The surface this binder covers is a patchwork of helices, loops and a short stretch of strand, mixing aromatic, aliphatic and charged side chains. It belongs to a YprB ribonuclease H-like domain-containing protein from the Patescibacteria group, and the binder is a helical miniprotein of 63 residues.

Target sequence: MAGKEVVLDIETANTFQEVGAYDHSKLVISVIGCYFYETDEYKAYETHELADLWPRLERCDRIIGYNTKGFDLPVMNNYYPGNFLTFSNLDIMEEIERSLGHRLKLDDVASACLGYGKTGHGLQAVEWWKQGKKDEVKKYCLDDVRVTKELYEYGLKYQALAYADRLGGRKGIPVDFVHKAAEKATINLTMPF

Starting binder: MTDEELFEKAEAVLNELRELKGGEPTKEEAEDYIWYVFDMSDEDLEYLFNYEGFRLEYARKLQ

Every structure and effect on binding described here comes from a prediction model and is presumably a fair guess, but none has been measured. Each round edits the best binder so far, called the parent sequence. Residues belong to the binder unless marked as the target's.

## Round 1: Leu17 and Asp42

Leu17Gln in helix 1 and Asp42Asn in helix 3 together rank worse than the starting sequence. One makes a hydrophobic side chain polar, and the other removes a negative charge. The model places neither binder reliably on the target, so contacts cannot explain the difference.

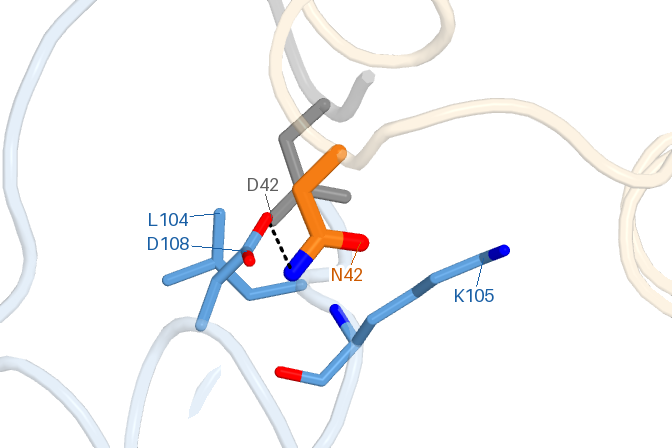
Asp42Asn beside target Leu104, Lys105 and Asp108, with the old side chain gray, the new one orange and target residues blue. Dashes in these pictures mark polar contacts in a single prediction; the text counts only contacts that most of the models share.

## Round 2: Tyr33 and Tyr47

With Tyr33Phe in helix 2 and Tyr47His in helix 3, predicted affinity falls. The first ring loses its hydroxyl, while the second becomes smaller and more polar. There is still no dependable pose to interpret, and the parent sequence stays.

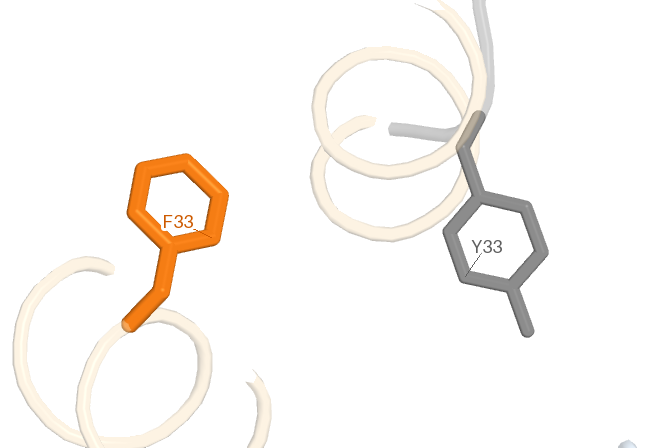
Tyr33Phe, with the old binder laid onto the new pose and no target residue near enough to draw.

## Round 3: Glu16 and Tyr36

The calculation disfavors Glu16Leu in helix 1 paired with Tyr36Met in helix 2. Flexible hydrophobic chains replace an acid and an aromatic ring, but the binder's placement remains uncertain and the cause unknown. Neither edit is kept.

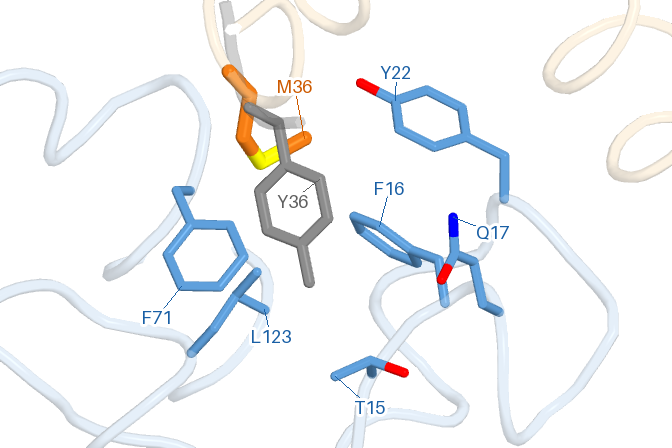
Tyr36Met among target Thr15, Phe16, Gln17, Tyr22, Phe71 and Leu123.

## Round 4: Lys21, Glu31 and Phe38

Lys21His, Glu31Lys and Phe38Leu make the binder less likely to bind, by the model. They weaken a positive charge in helix 1, reverse a charge in helix 2 and remove a ring from the following loop. Again no reliable pose shows which matters, and all are dropped.

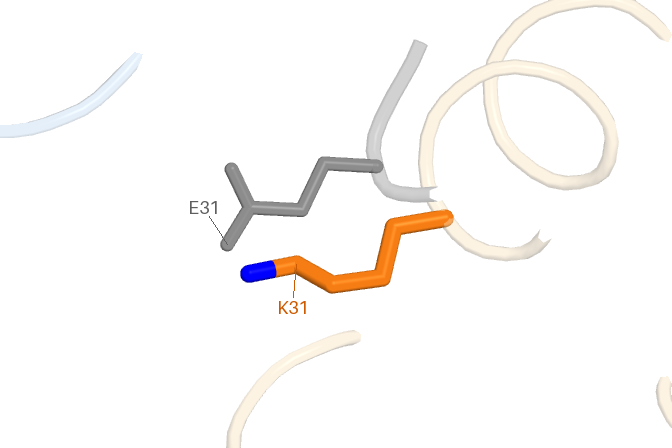
Glu31Lys, with no target residue close enough to be shown.

## Round 5: Phe38

Phe38Glu, on its own, ranks better. The binder now has a credible pose, with Glu38 in the loop between helices 2 and 3 lying against target His121. An acid may suit this polar neighbor better than a phenyl ring does, although there is no trustworthy earlier pose for comparison. Glu38 enters the parent sequence.

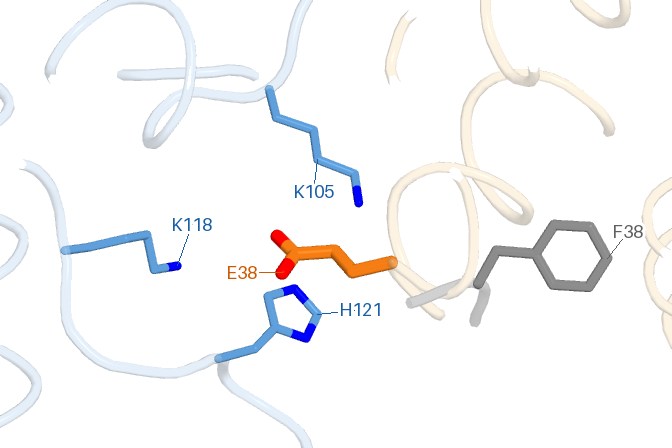
Phe38Glu with target Lys105, Lys118 and His121.

## Round 6: Met40 and Leu45

Met40Ile and Leu45Asn are introduced together, and predicted affinity rises. In the loop, Met40 made a backbone hydrogen bond to target Lys105. After a shift in pose, Ile40 instead rests on target Gly122 and hydrogen-bonds through its backbone to target His121 and Leu123. Position 45, in helix 3, has no lasting target contact before or after.

Asp42, Tyr51 and Arg55 gain contacts with target His121, Arg166 and His102, respectively. Meanwhile Glu31 loses its salt bridge to target Arg103, and Trp35 leaves target Arg103 and Leu104. Branched isoleucine may steady the loop, but the two edits cannot be separated. Both are carried forward.

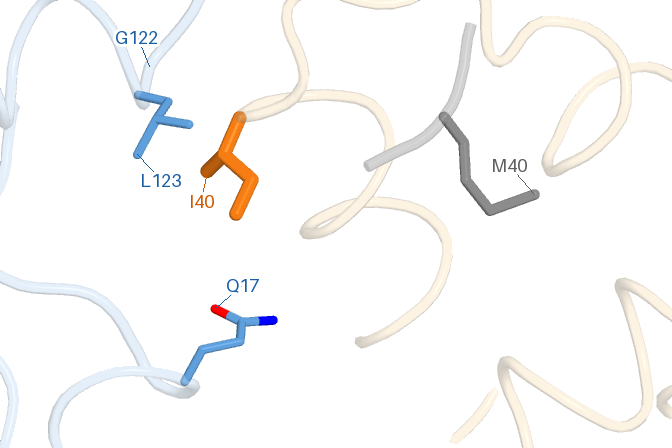
Met40Ile near target Gln17, Gly122 and Leu123, with the old binder laid onto the new pose.

## Round 7: Glu38 and Asp42

Glu38Phe with Asp42Ser leaves predicted affinity about level. Glu38 only grazed target Lys105, and Phe38 has no regular partner. Position 42 moves from target His121 to lie against target Leu104 and Asp108, hydrogen-bonding to the target's Asp108 and Lys105 backbone. A small neutral hydroxyl suits a place beside an acid, where aspartate would be repelled.

The shifted pose restores the salt bridge from Glu31 to target Arg103, but brings Glu28 near target Glu97 and takes Ile40 off target Gly122. Gains and losses may cancel, and the parent sequence is unchanged.

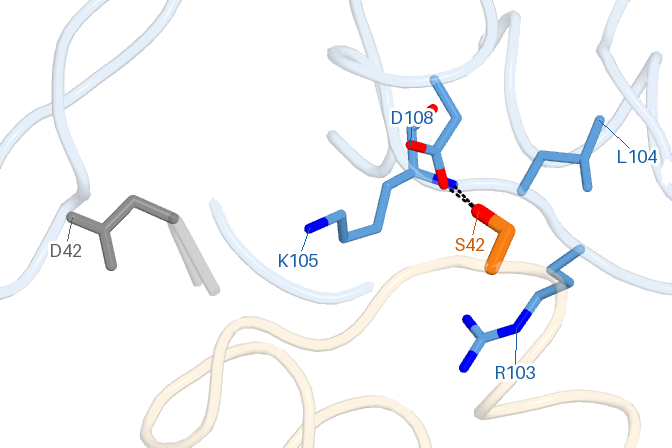
Asp42Ser with target Arg103, Leu104, Lys105 and Asp108, the old binder laid onto the new pose.

## Round 8: Glu16

Glu16Ala is disfavored by the calculation. Glu16 only brushed target Gln17, and alanine loses even that. Elsewhere, Asp42 and Arg55 leave target His121 and His102, while Trp35 and Tyr47 reach target Leu104 and Arg166. These mixed changes do not clearly explain the result. Glu16 stays.

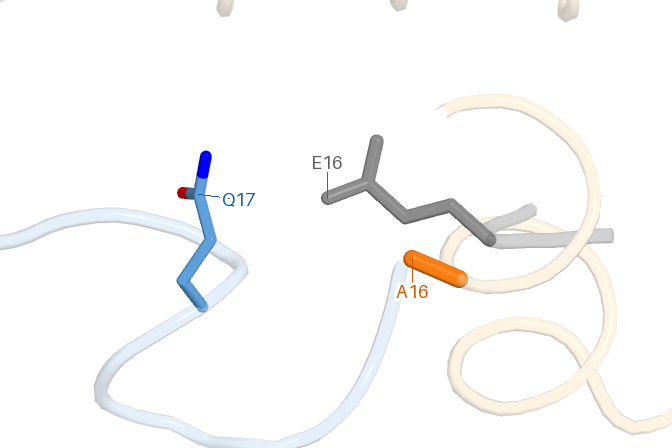
Glu16Ala beside target Gln17.

## Round 9: Glu38, Asp42 and Tyr47

The combination of Glu38Phe, Asp42Ser and Tyr47Phe ranks about the same as the parent sequence. The pose shifts much as in round 7, with Ser42 bonded to target Lys105 and Asp108 and Phe38 lacking a partner. Tyr47 had no consistent contact, whereas Phe47 lies against target Arg166. Aromatic rings often pair well with arginine, yet this addition brings no clear predicted gain, and the set is not kept.

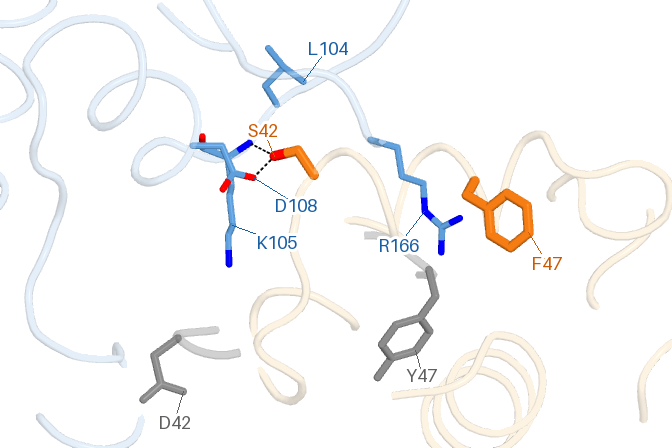
Asp42Ser and Tyr47Phe with target Leu104, Lys105, Asp108 and Arg166, the old binder laid onto the new pose.

## Round 10: Phe49 and Tyr51

Phe49Gly and Tyr51Val make little difference to the calculation. Phe49, in helix 3, scarcely reached target Arg103, and glycine is similarly marginal beside target His102 and Arg103. In the next loop, valine keeps the contact Tyr51 made with target Arg166. Asn50 gains target Leu104 as Leu20 loses target Phe16. Neither ring seems essential to this interface, but the parent sequence stands.

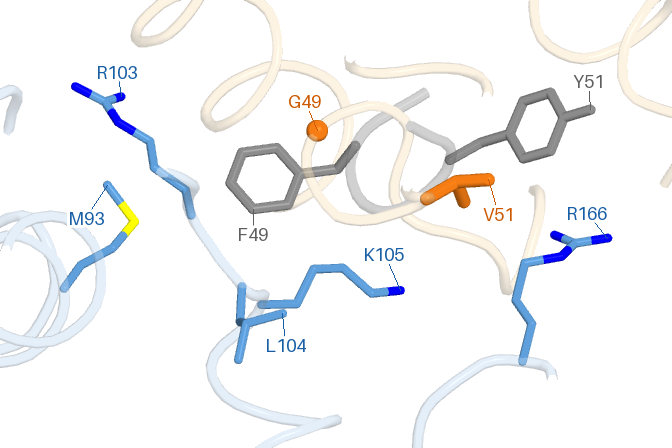
Phe49Gly and Tyr51Val with target Met93, Arg103, Leu104, Lys105 and Arg166.

## Round 11: Tyr51

After Tyr51Met alone, the binder is about as likely to bind, by the model. The contact with target Arg166 gives way to a glancing one with target His102, which suggests that position 51 contributes little. Tyrosine is retained.

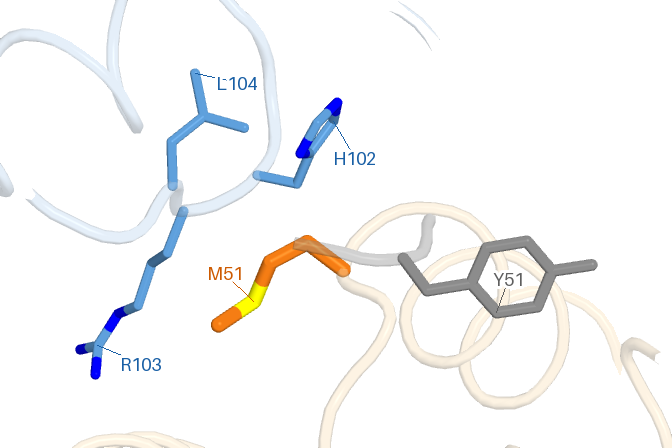
Tyr51Met near target His102, Arg103 and Leu104, with the old binder laid onto the new pose.

## Round 12: Lys21, Asp42 and Glu52

With Lys21Phe, Asp42Tyr and Glu52Arg, predicted affinity falls sharply. Previously Lys21 skimmed target Tyr22, Asp42 lay against target His121, and Glu52 in helix 4 had no stable contact. Now the model cannot settle on a pose. Tyrosine may be too bulky at position 42, but either other edit could be responsible. All are discarded.

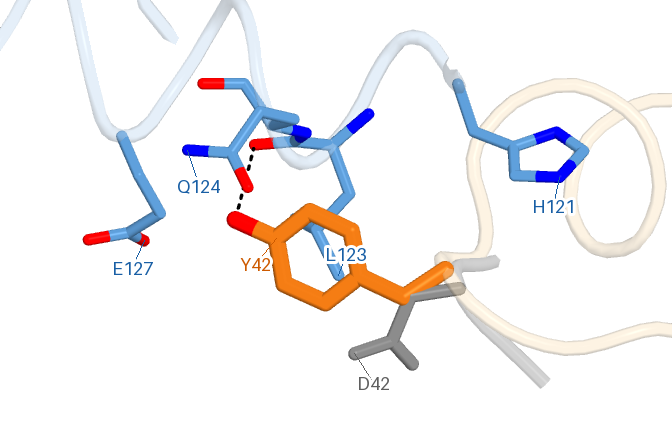
Asp42Tyr with target His121, Leu123, Gln124 and Glu127.

## Round 13: Glu28, Glu31 and Arg55

Glu28Tyr, Glu31Gln and Arg55Met produce no clear change in rank. In helix 2, Glu28 had no steady partner, while Tyr28 lies against and hydrogen-bonds to target Glu97 and Arg103. Gln31 removes the like-charge encounter between Glu31 and target Glu97, and still bonds to target Arg103. In helix 4, Met55 loses the arginine's contact with target His102.

As the pose shifts, Asp32 bonds to target Asn67 and Trp35 returns to target Arg103 and Leu104, but Ile40 loses target Gly122 and Leu123. The apparently better fit of helix 2 may be offset by these losses. The edits are set aside.

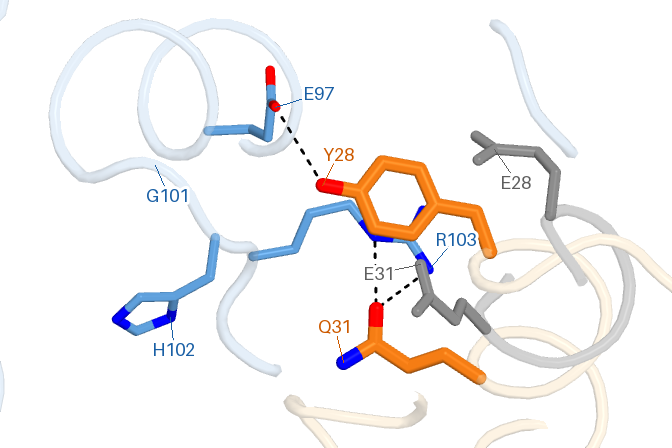
Glu28Tyr and Glu31Gln with target Glu97, Gly101, His102 and Arg103, the old binder laid onto the new pose.

## Round 14: Leu20 and Glu29

Leu20Ile together with Glu29Arg ranks far worse, and no reliable pose remains. Leu20, in helix 1, nestled among target Phe16, Gly20, Ala21 and Tyr22, sharing a backbone hydrogen bond with the last. Glu29, in helix 2, lay against that same target tyrosine. Branching nearer the backbone could spoil the leucine's fit, or the charge reversal could disturb the patch. Both original residues stay.

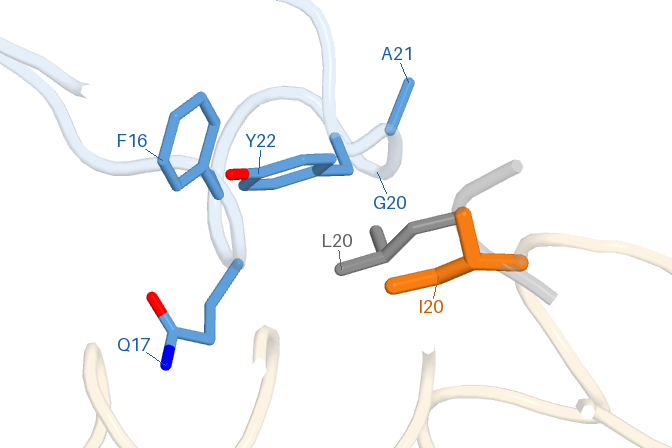
Leu20Ile among target Phe16, Gln17, Gly20, Ala21 and Tyr22.

## Round 15: Asp42 and Tyr47

Asp42Ser and Tyr47Phe, this time leaving Glu38 in place, are favored by the calculation. Position 42 again trades target His121 for packing on target Leu104 and hydrogen bonds to target Lys105 and Asp108, and Phe47 gains target Arg166. In the shifted pose, Glu28 engages target Arg103 and takes over from Glu31 the unfavorable spot near target Glu97.

Only position 38 distinguishes this binder from that of round 9, so glutamate appears preferable to phenylalanine in this setting. Both edits join the parent sequence.

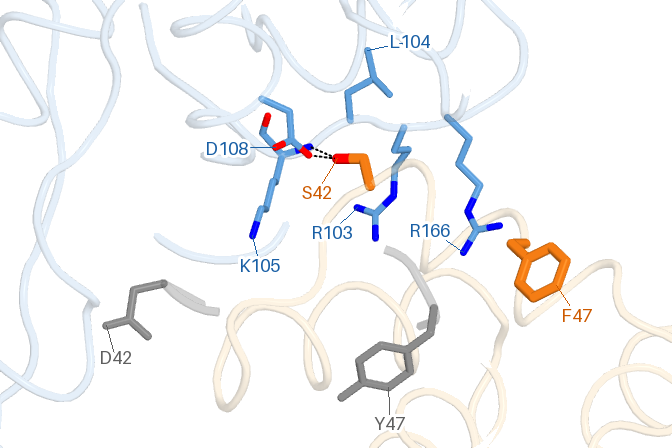
Asp42Ser and Tyr47Phe with target Arg103, Leu104, Lys105, Asp108 and Arg166, the old binder laid onto the new pose.

## Round 16: Glu38, Asn45 and Glu46

Glu38Phe, Asn45Met and Glu46Arg make the binder more likely to bind, by the model. Glu46, in helix 3, simply lay against target His102, whereas Arg46 also hydrogen-bonds to it. Met45 stays clear of the target, as asparagine did, though it generally suits a helix better. Position 38 gives up a backbone hydrogen bond to target His121. Asp3 loses a salt bridge to target Arg166, and Glu43 loses target His102 and Tyr163.

Since glutamate was preferred at position 38 earlier, the gain plausibly comes from positions 45 or 46, but no variant isolates it. All three edits are kept.

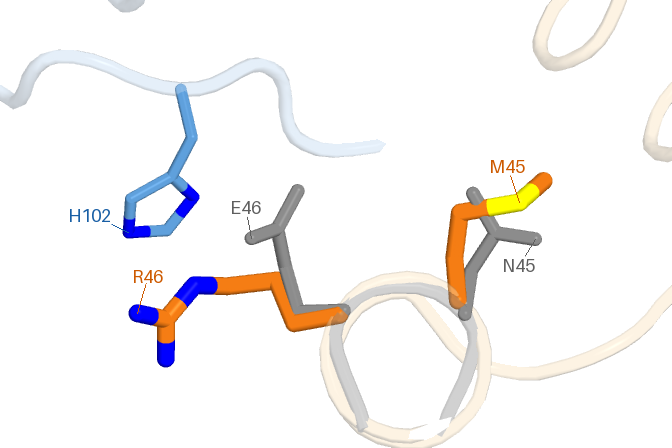
Glu46Arg and Asn45Met with target His102.

## What the target asks of a binder

The round 16 design is the best overall and ranks far better than the start, with a confidently predicted interface. Its net edits are Met40Ile, Asp42Ser, Leu45Met, Glu46Arg and Tyr47Phe.

Final binder: MTDEELFEKAEAVLNELRELKGGEPTKEEAEDYIWYVFDISSEDMRFLFNYEGFRLEYARKLQ

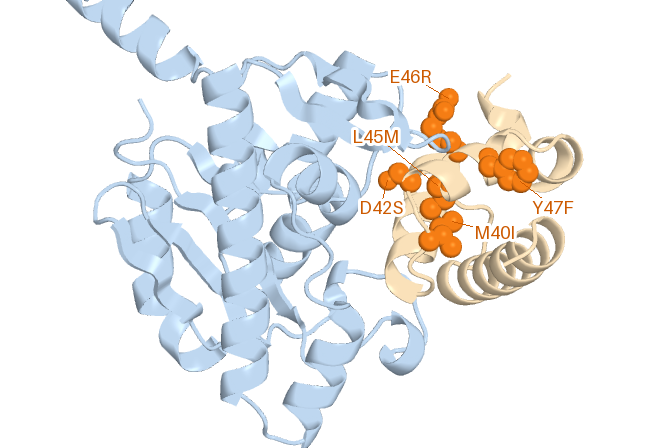
The final complex, with the target pale blue, the binder pale orange and side chains that differ from the start as orange spheres.

The predictions favor hydrophobic and aromatic side chains over the target's Phe16 and Tyr22. Leu17, Leu20, Tyr33 and Tyr36 cover this patch, with Tyr36 also reaching target Phe71 and Leu123. Nearby, Trp35 spreads over target Met93 and Arg103 through Lys105. Acids answer the target's basic residues: Glu31 and Asp32 pair with target Arg103, Asp39 with target Lys105, and Asp44 with target Arg166. These roles are read mainly from the modelled structure, as none was tested by a single edit.

From the loop into helix 3, the favored combination has Ile40 bonding through its backbone to target Lys105, a small hydroxyl at position 42 beside target Asp108, a long hydrogen-bond donor at 46 for target His102, and a phenyl ring at 47 against target Arg166. Positions 49 and 51 appear tolerant, and the choice at 38 is unsettled, with glutamate preferred in direct comparisons but phenylalanine in the best design.

The calculations argue against trimming Glu16 to alanine. They also counsel caution with bulk at position 42 and with changes to Leu20 or Glu29, although those edits were tried only alongside others. Finally, extra contacts are not enough, since several designs gain them with no rise in predicted affinity.